Engineer: The target is the bacillithiol system redox-active protein YtxJ, from Bacillales: MVMSKIETEEQFNELLKEDTFLLFKHSVTCPVSAEAFEQYERYILENEQLKTAYLAVQEARPLSNYVAETFDVKHQSPQAILFKSGKPAWNESHWRITYDSLSKAITE

The starting nanobody, numbered sequentially rather than by an antibody scheme, is: QVQLVESGGGLAKPGGSLRLSCVATGTISNIYYMGWYRQAPGKDRELVAEINSEGVTKYADSVKGRFTISRDDAKNAVYLQMSDLKSEDTAVYYCNILIPLNPDDEDNAGLYWGQGTRVTVSS

Co-folded model of the target and the binder:
Amino acid sequence: MVMSKIETEEQFNELLKEDTFLLFKHSVTCPVSAEAFEQYERYILENEQLKTAYLAVQEARPLSNYVAETFDVKHQSPQAILFKSGKPAWNESHWRITYDSLSKAITE
Amino acid sequence: QVQLVESGGGLAKPGGSLRLSCVATGTISNIYYMGWYRQAPGKDRELVAEINSEGVTKYADSVKGRFTISRDDAKNAVYLQMSDLKSEDTAVYYCNILIPLNPDDEDNAGLYWGQGTRVTVSS
């Protein structure tokens, strides 16, 4: 699946209706985020059924803050947040976002 | 340029102790996370211990009760006190740190790794 870039609460809330939804918070100027984004890209290209989207924190700060505040998930970037049935079930940040950590979180 | 200098590795006997040190040099405003990882021959690199800026620690189950991580922010240093060493602790130990690339910009951080220090535990 080609990954979707989102910028608005409406886009996010529509995706949140899925049984499983992976959000990636990307910092477009951050080398650590670039490395994590490559891991995320690899994972989703090999797992095309996954409903997922990313936001660029520099471009979508209000959405990024909305997610952190609404779901009580402390903001990090890069950060991956797995939502199950509309609730945060798992999150990781920085170098801990890898193909393997994503795979474990999603397949459990 | 940020550089990490590790020291304190070497040869130990079972039941012995070693203290690893990792000192970060360069322009550093603060350090979000500091950690120790290890890699034994033929195995993946694994977490040993980490400590955040609030002093909260996390340890691998295999080292709980034997290893202690600590940090000294005045020296930009992280330490790993290893006690009751076992042969399975034999590995190359790497430190890492996560720091802001700009003051007050939590969204732009850099991760740095040391070159590693070898610990060998054998009779």

How does it sit?

Analyst: Every structure and binding effect here comes from prediction, not laboratory measurement. The binder's Tyr33, Leu98 and Leu111 pack against target Trp95, and its Tyr37 hydrogen-bonds to it. Binder Glu50 forms a salt bridge with target Arg96. In CDR3, Leu101 rests on target Pro31, Glu106 on His75, and Asp107 makes several polar contacts.

Engineer: Binder Asn96, in CDR3, grazes target Trp95. Would N96S strengthen the grip?

Analyst: No, the predicted grip weakens, and no reliable pose emerges. Serine may be too small and polar to support the indole ring.

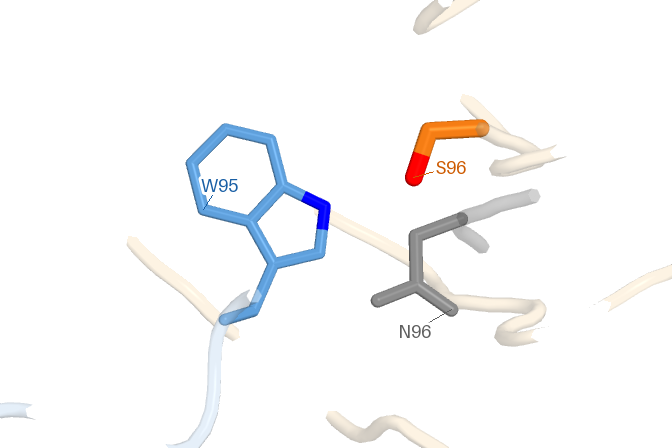
N96S beside target Trp95, with the old side chain gray, the new one orange and the target blue. Each close-up shows one of several predicted models, with close polar atoms joined by dashes; only those that persist from model to model count as bonds in the text.

Engineer: CDR2's Glu50 pairs with target Arg96. Does E50Q weaken binding?

Analyst: Yes, in the model it does, leaving the placement uncertain. Glutamine has similar size but no charge, so the salt bridge probably matters.

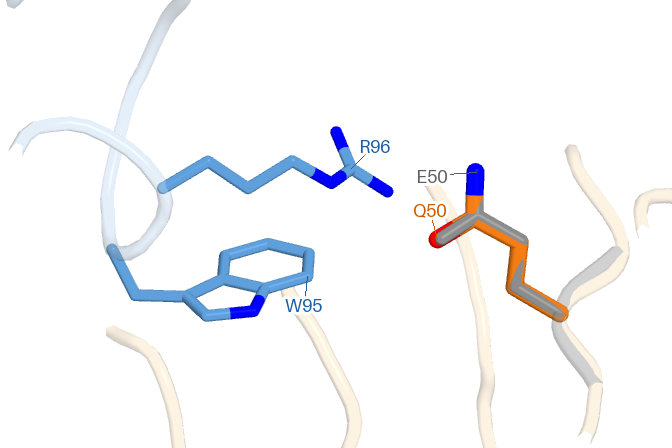
E50Q, laid onto the earlier pose, near target Trp95 and Arg96.

Engineer: CDR2's Asn52 has no steady contact, and Asn96 brushes target Trp95. Would N52S/N96L make the binder better?

Analyst: Probably, yes, by a large margin, and this becomes the incumbent. Ser52 makes no lasting contact, while Leu96 packs on Trp95. Hydrophobic packing is a plausible cause, though neither mutation appears alone.

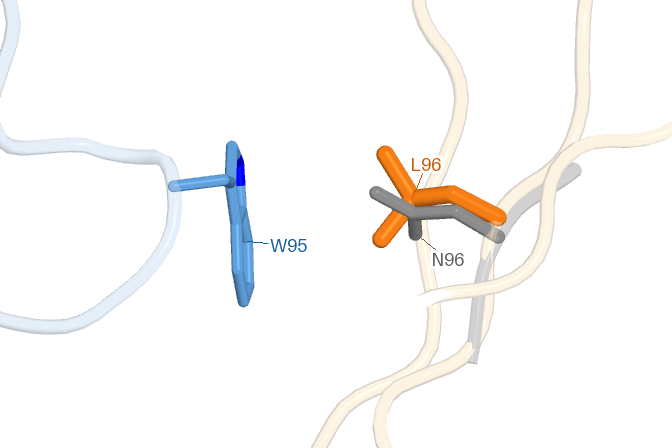
N96L beside target Trp95.

Engineer: CDR1's Asn30 makes no consistent contact. Would N30R likely compromise the hold?

Analyst: Unlikely; the hold probably stays the same. Arginine finds no partner either, and the incumbent stands.

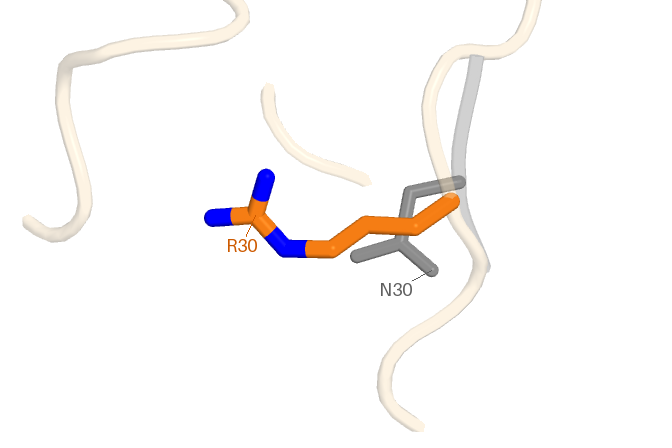
N30R, with no target residue close enough to draw.

Engineer: CDR3's Ala109 lightly touches target Cys30, Pro31 and Val32. Does A109S leave binding intact?

Analyst: Yes, and predicted binding improves, so Ser109 is kept. It retains those contacts and also brushes target His94. A small hydroxyl may suit this partly polar spot, though no steady hydrogen bond appears.

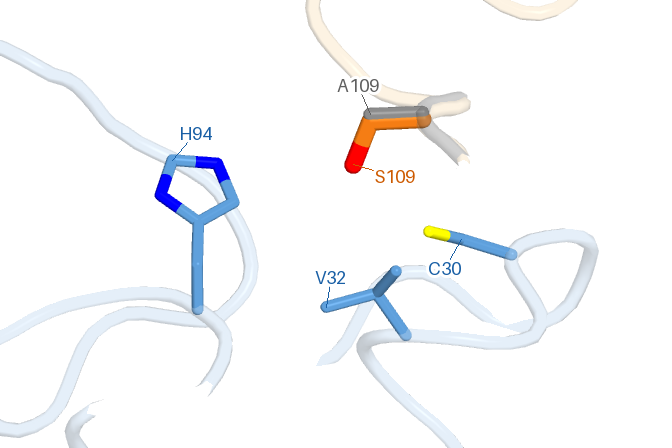
A109S near target Cys30, Val32 and His94.

Engineer: Glu50 bridges to target Arg96, and CDR3's Asn108 lies against target Cys30. Does E50N/N108W disrupt association?

Analyst: Yes, predicted association is severely disrupted, with no dependable pose. Lost charge and added bulk could both contribute.

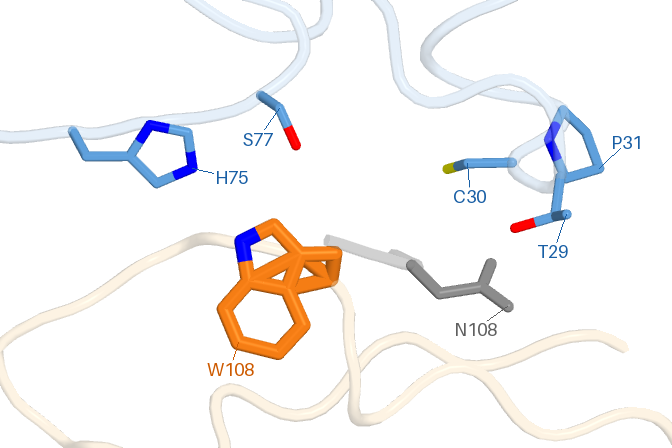
N108W near target Thr29, Cys30, Pro31, His75 and Ser77.

Engineer: CDR1's Ser29 has no stable contact. Would S29T strengthen the grip?

Analyst: No, modelled binding stays roughly where it was. Threonine doesn't engage the target either, so serine remains.

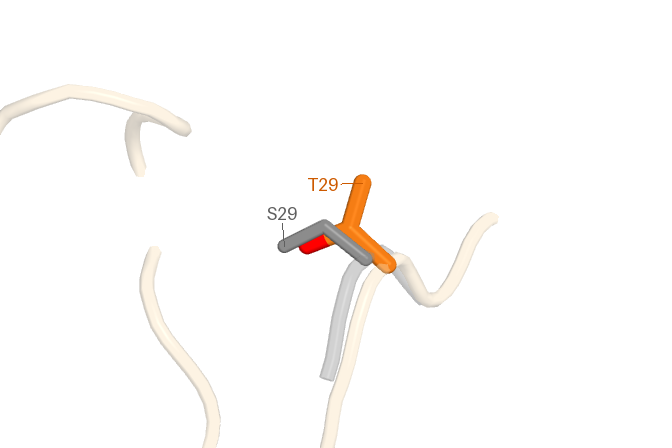
S29T, with no target residue within drawing range.

Engineer: Binder Asp107 forms a salt bridge with target Arg61 and hydrogen bonds with His75, Ser77 and, through backbone, Ser27. Neighboring Gly110 skims target Val32. Does D107W/G110F weaken binding?

Analyst: Yes, drastically in the prediction, which finds no convincing pose. Tryptophan cannot reproduce the carboxylate's network, and phenylalanine may crowd the loop; their effects can't be separated.

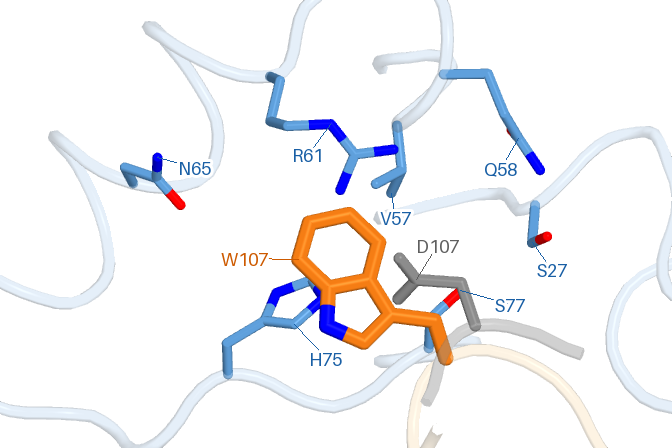
D107W among target Ser27, Arg61, His75 and Ser77.

Engineer: CDR3's Pro100 makes no steady contact. Would P100E make the binder better?

Analyst: Probably not; it looks worse. Glu100 gains no partner, and binder Tyr33 loses the incumbent's packing against target Arg96. Proline may help hold the loop's shape.

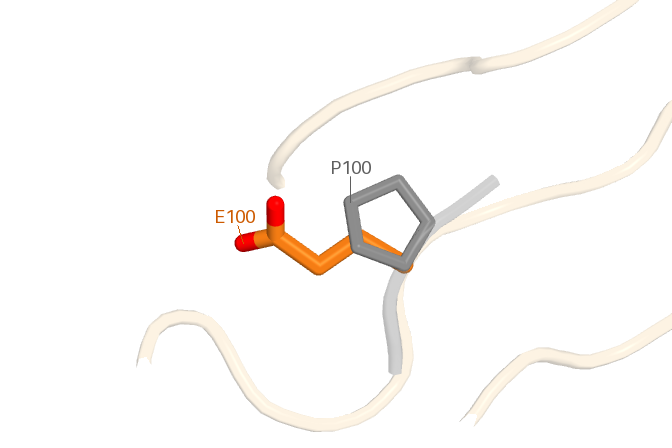
P100E, with no target residue near enough to show.

Engineer: CDR2's Glu54 just reaches target Lys74. Would E54Y likely compromise the hold?

Analyst: Yes, likely compromising it. Tyrosine makes no lasting contact, which suggests that even a loose attraction between opposite charges helps.

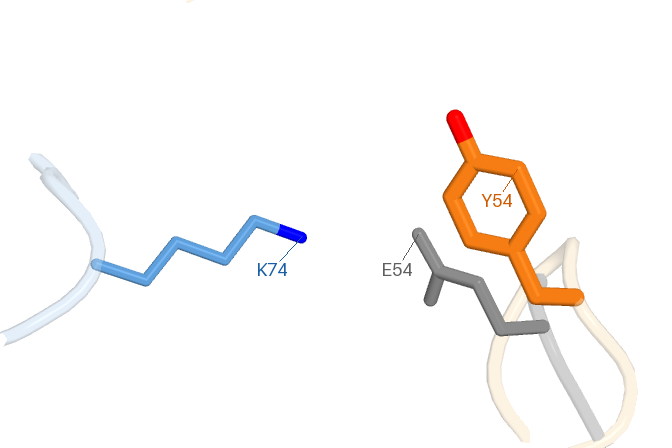
E54Y near target Lys74.

Engineer: Binder Leu96 packs against target Trp95. Does L96K leave binding intact?

Analyst: No, it badly impairs predicted binding, and the pose becomes unreliable. Burying a charge in this hydrophobic cluster is probably costly.

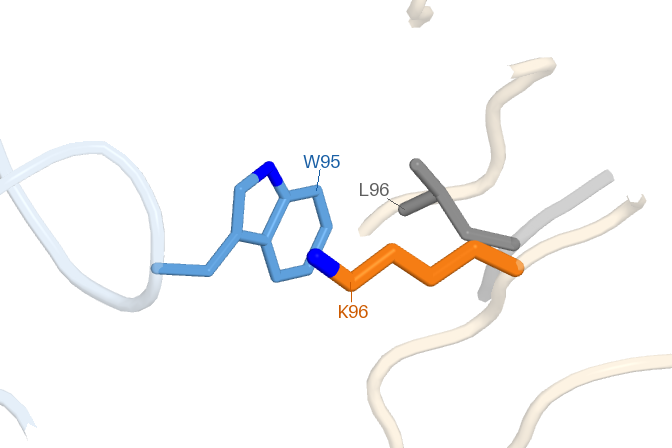
L96K beside target Trp95.

Engineer: CDR1's Tyr33 packs on target Trp95 and Arg96, while Ser109 grazes target residues 30 to 32 and His94. Does Y33F/S109R disrupt association?

Analyst: Yes, computed association suffers greatly. Phe33 shifts to target His94, and Arg109 hydrogen-bonds to Gln76 and His94. Binder Asp105 and Asn108 gain contacts with target Thr29, but binder Lys58 comes close to the like-charged target Arg96. The interface seems to rearrange, with new bonds failing to repay the cost.

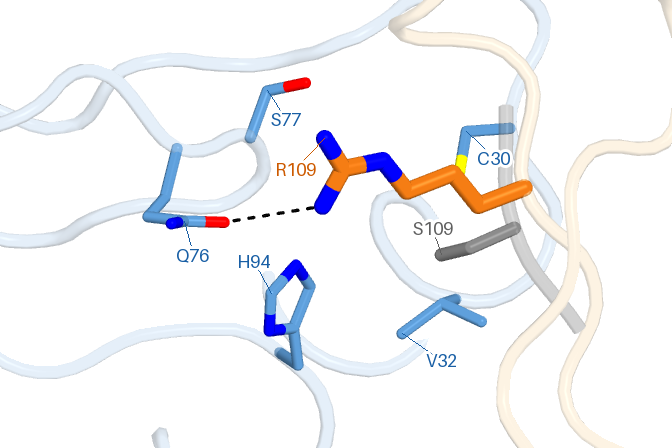
S109R near target Cys30, Val32, Gln76, Ser77 and His94.

Engineer: Leu96 rests on target Trp95, and Ser109 has its light contacts around target Val32. Would L96N/S109V strengthen the grip?

Analyst: No, the predicted grip is far weaker, with no trustworthy pose. Restoring asparagine probably sacrifices leucine's packing, so valine can't be judged separately.

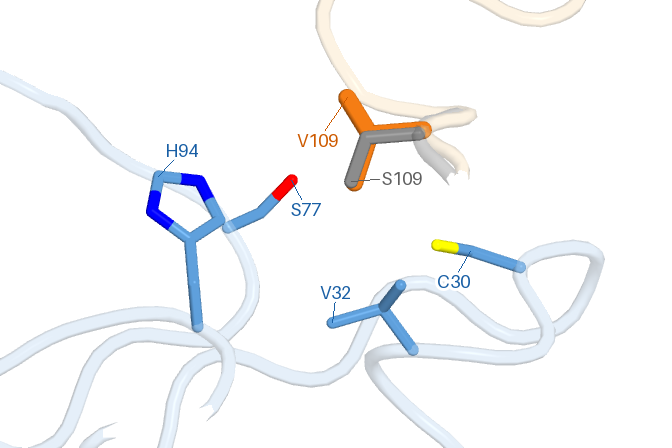
S109V near target Cys30, Val32, Ser77 and His94.

Engineer: Asn30 lacks a partner, and Ser109 brushes target Cys30, Pro31, Val32 and His94. Does N30R/S109T weaken binding?

Analyst: No, it strengthens predicted binding, and both mutations join the incumbent. Arg30 still has no steady contact, and Thr109 touches the same residues as serine. N30R alone looked neutral earlier, which points toward threonine, but the contacts don't explain the gain.

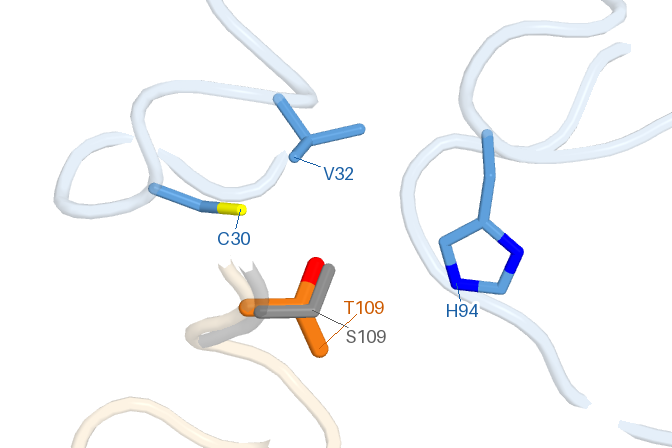
S109T near target Cys30, Val32 and His94.

Engineer: Glu50 pairs with target Arg96, and Glu106 now only skims target His75 and Ser77. Would E50A/E106Y make the binder better?

Analyst: Probably not; it looks much worse and has no settled pose. Alanine removes the salt bridge, a likely cause, while tyrosine's share is unknown.

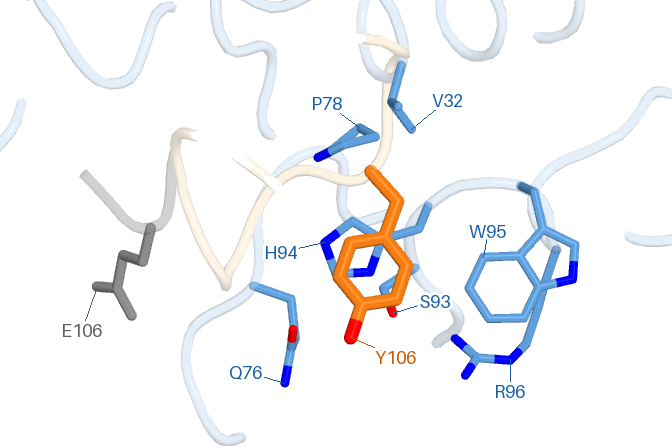
E106Y, laid onto the earlier pose, with target Val32, Gln76, His94, Trp95 and Arg96.

Engineer: CDR3's Leu96 and Leu111 both press on target Trp95. Would L96F/L111K likely compromise the hold?

Analyst: Yes, likely compromising it severely, and the model cannot place the binder with confidence. Phenylalanine may overfill the space, and lysine brings charge into a greasy patch.

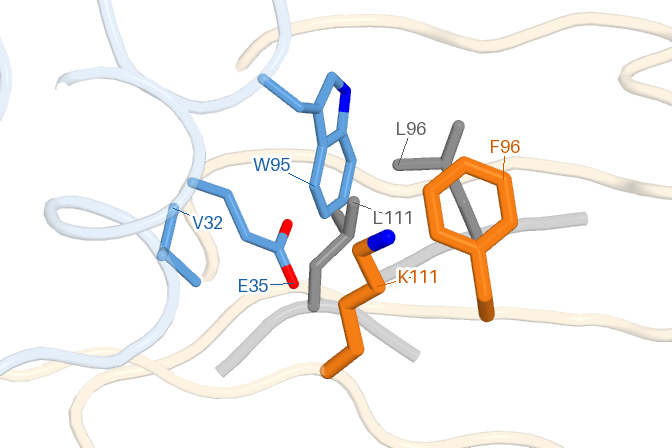
L96F/L111K near target Val32, Glu35 and Trp95.

Engineer: Glu50 bridges to target Arg96, and CDR3's Leu98 covers target His94 and Trp95. Does E50Y/L98N leave binding intact?

Analyst: No, predicted binding is greatly impaired, without a credible pose. The variant gives up both a charge pair and a hydrophobic contact, and either loss could be responsible.

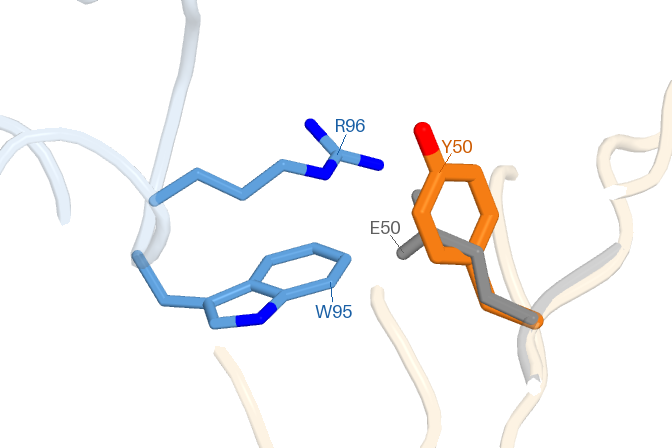
E50Y, laid onto the earlier pose, near target Trp95 and Arg96.

Engineer: At those same positions, with the same contacts at stake, does E50I/L98E disrupt association?

Analyst: Yes, modelled association is heavily disrupted and the placement is doubtful. Isoleucine cannot pair with target Arg96, and an acid at 98, against the rings, apparently doesn't substitute.

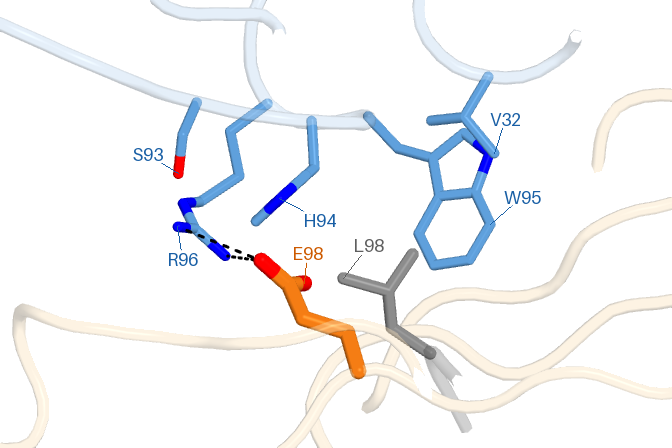
L98E near target Val32, Ser93, His94, Trp95 and Arg96.

Engineer: Back at Leu96 and Leu111, which flank target Trp95, would L96Y/L111S strengthen the grip?

Analyst: No, the computed grip weakens sharply, and no clear pose results. Tyrosine may be too bulky, and serine too small and polar.

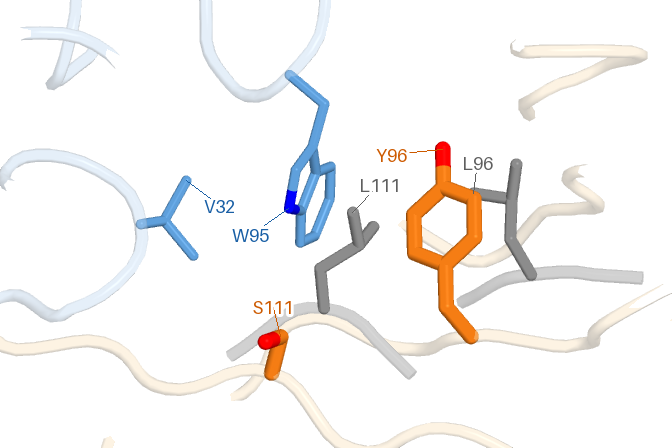
L96Y/L111S near target Val32 and Trp95.

Engineer: Which design comes out best?

Analyst: The incumbent carrying N30R/N52S/N96L/A109T, predicted to bind far better than the start, with a confidently modelled interface: QVQLVESGGGLAKPGGSLRLSCVATGTISRIYYMGWYRQAPGKDRELVAEISSEGVTKYADSVKGRFTISRDDAKNAVYLQMSDLKSEDTAVYYCLILIPLNPDDEDNTGLYWGQGTRVTVSS

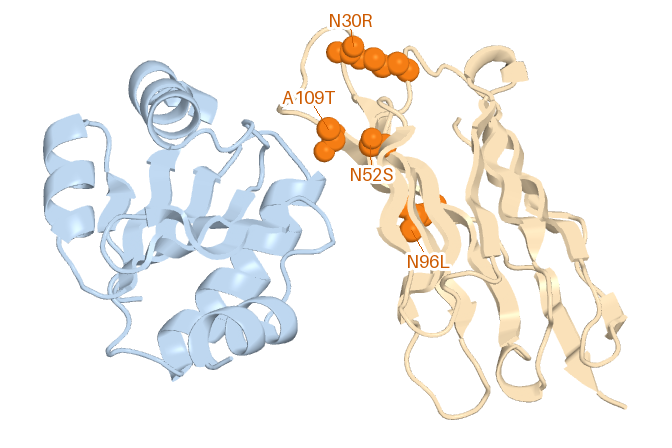
The final complex, with the target pale blue, the binder pale orange and the side chains that differ from the start as orange spheres.

Engineer: What does this target want from a binder?

Analyst: The predictions favor a snug enclosure for target Trp95: binder leucines at 96, 98 and 111, with Tyr33 packing and Tyr37 hydrogen-bonding. Around it, they favor complementary charges, with binder Glu50 facing target Arg96, Glu54 facing Lys74, Lys58 facing Glu92, and Asp107 facing Arg61 amid its hydrogen bonds. Binder Leu101 covers target Pro31. A small hydroxyl-bearing residue suits binder position 109, and proline suits 100, while the mutations tried at 29 and 30 matter little alone.

The predictions argue against removing the acid at binder position 50 or 54, or putting charged or small polar residues at 96. Variants that place aromatics at 96, replace the other leucines around Trp95 or add bulk at 106 to 110 also fare poorly, though that evidence comes from paired mutations.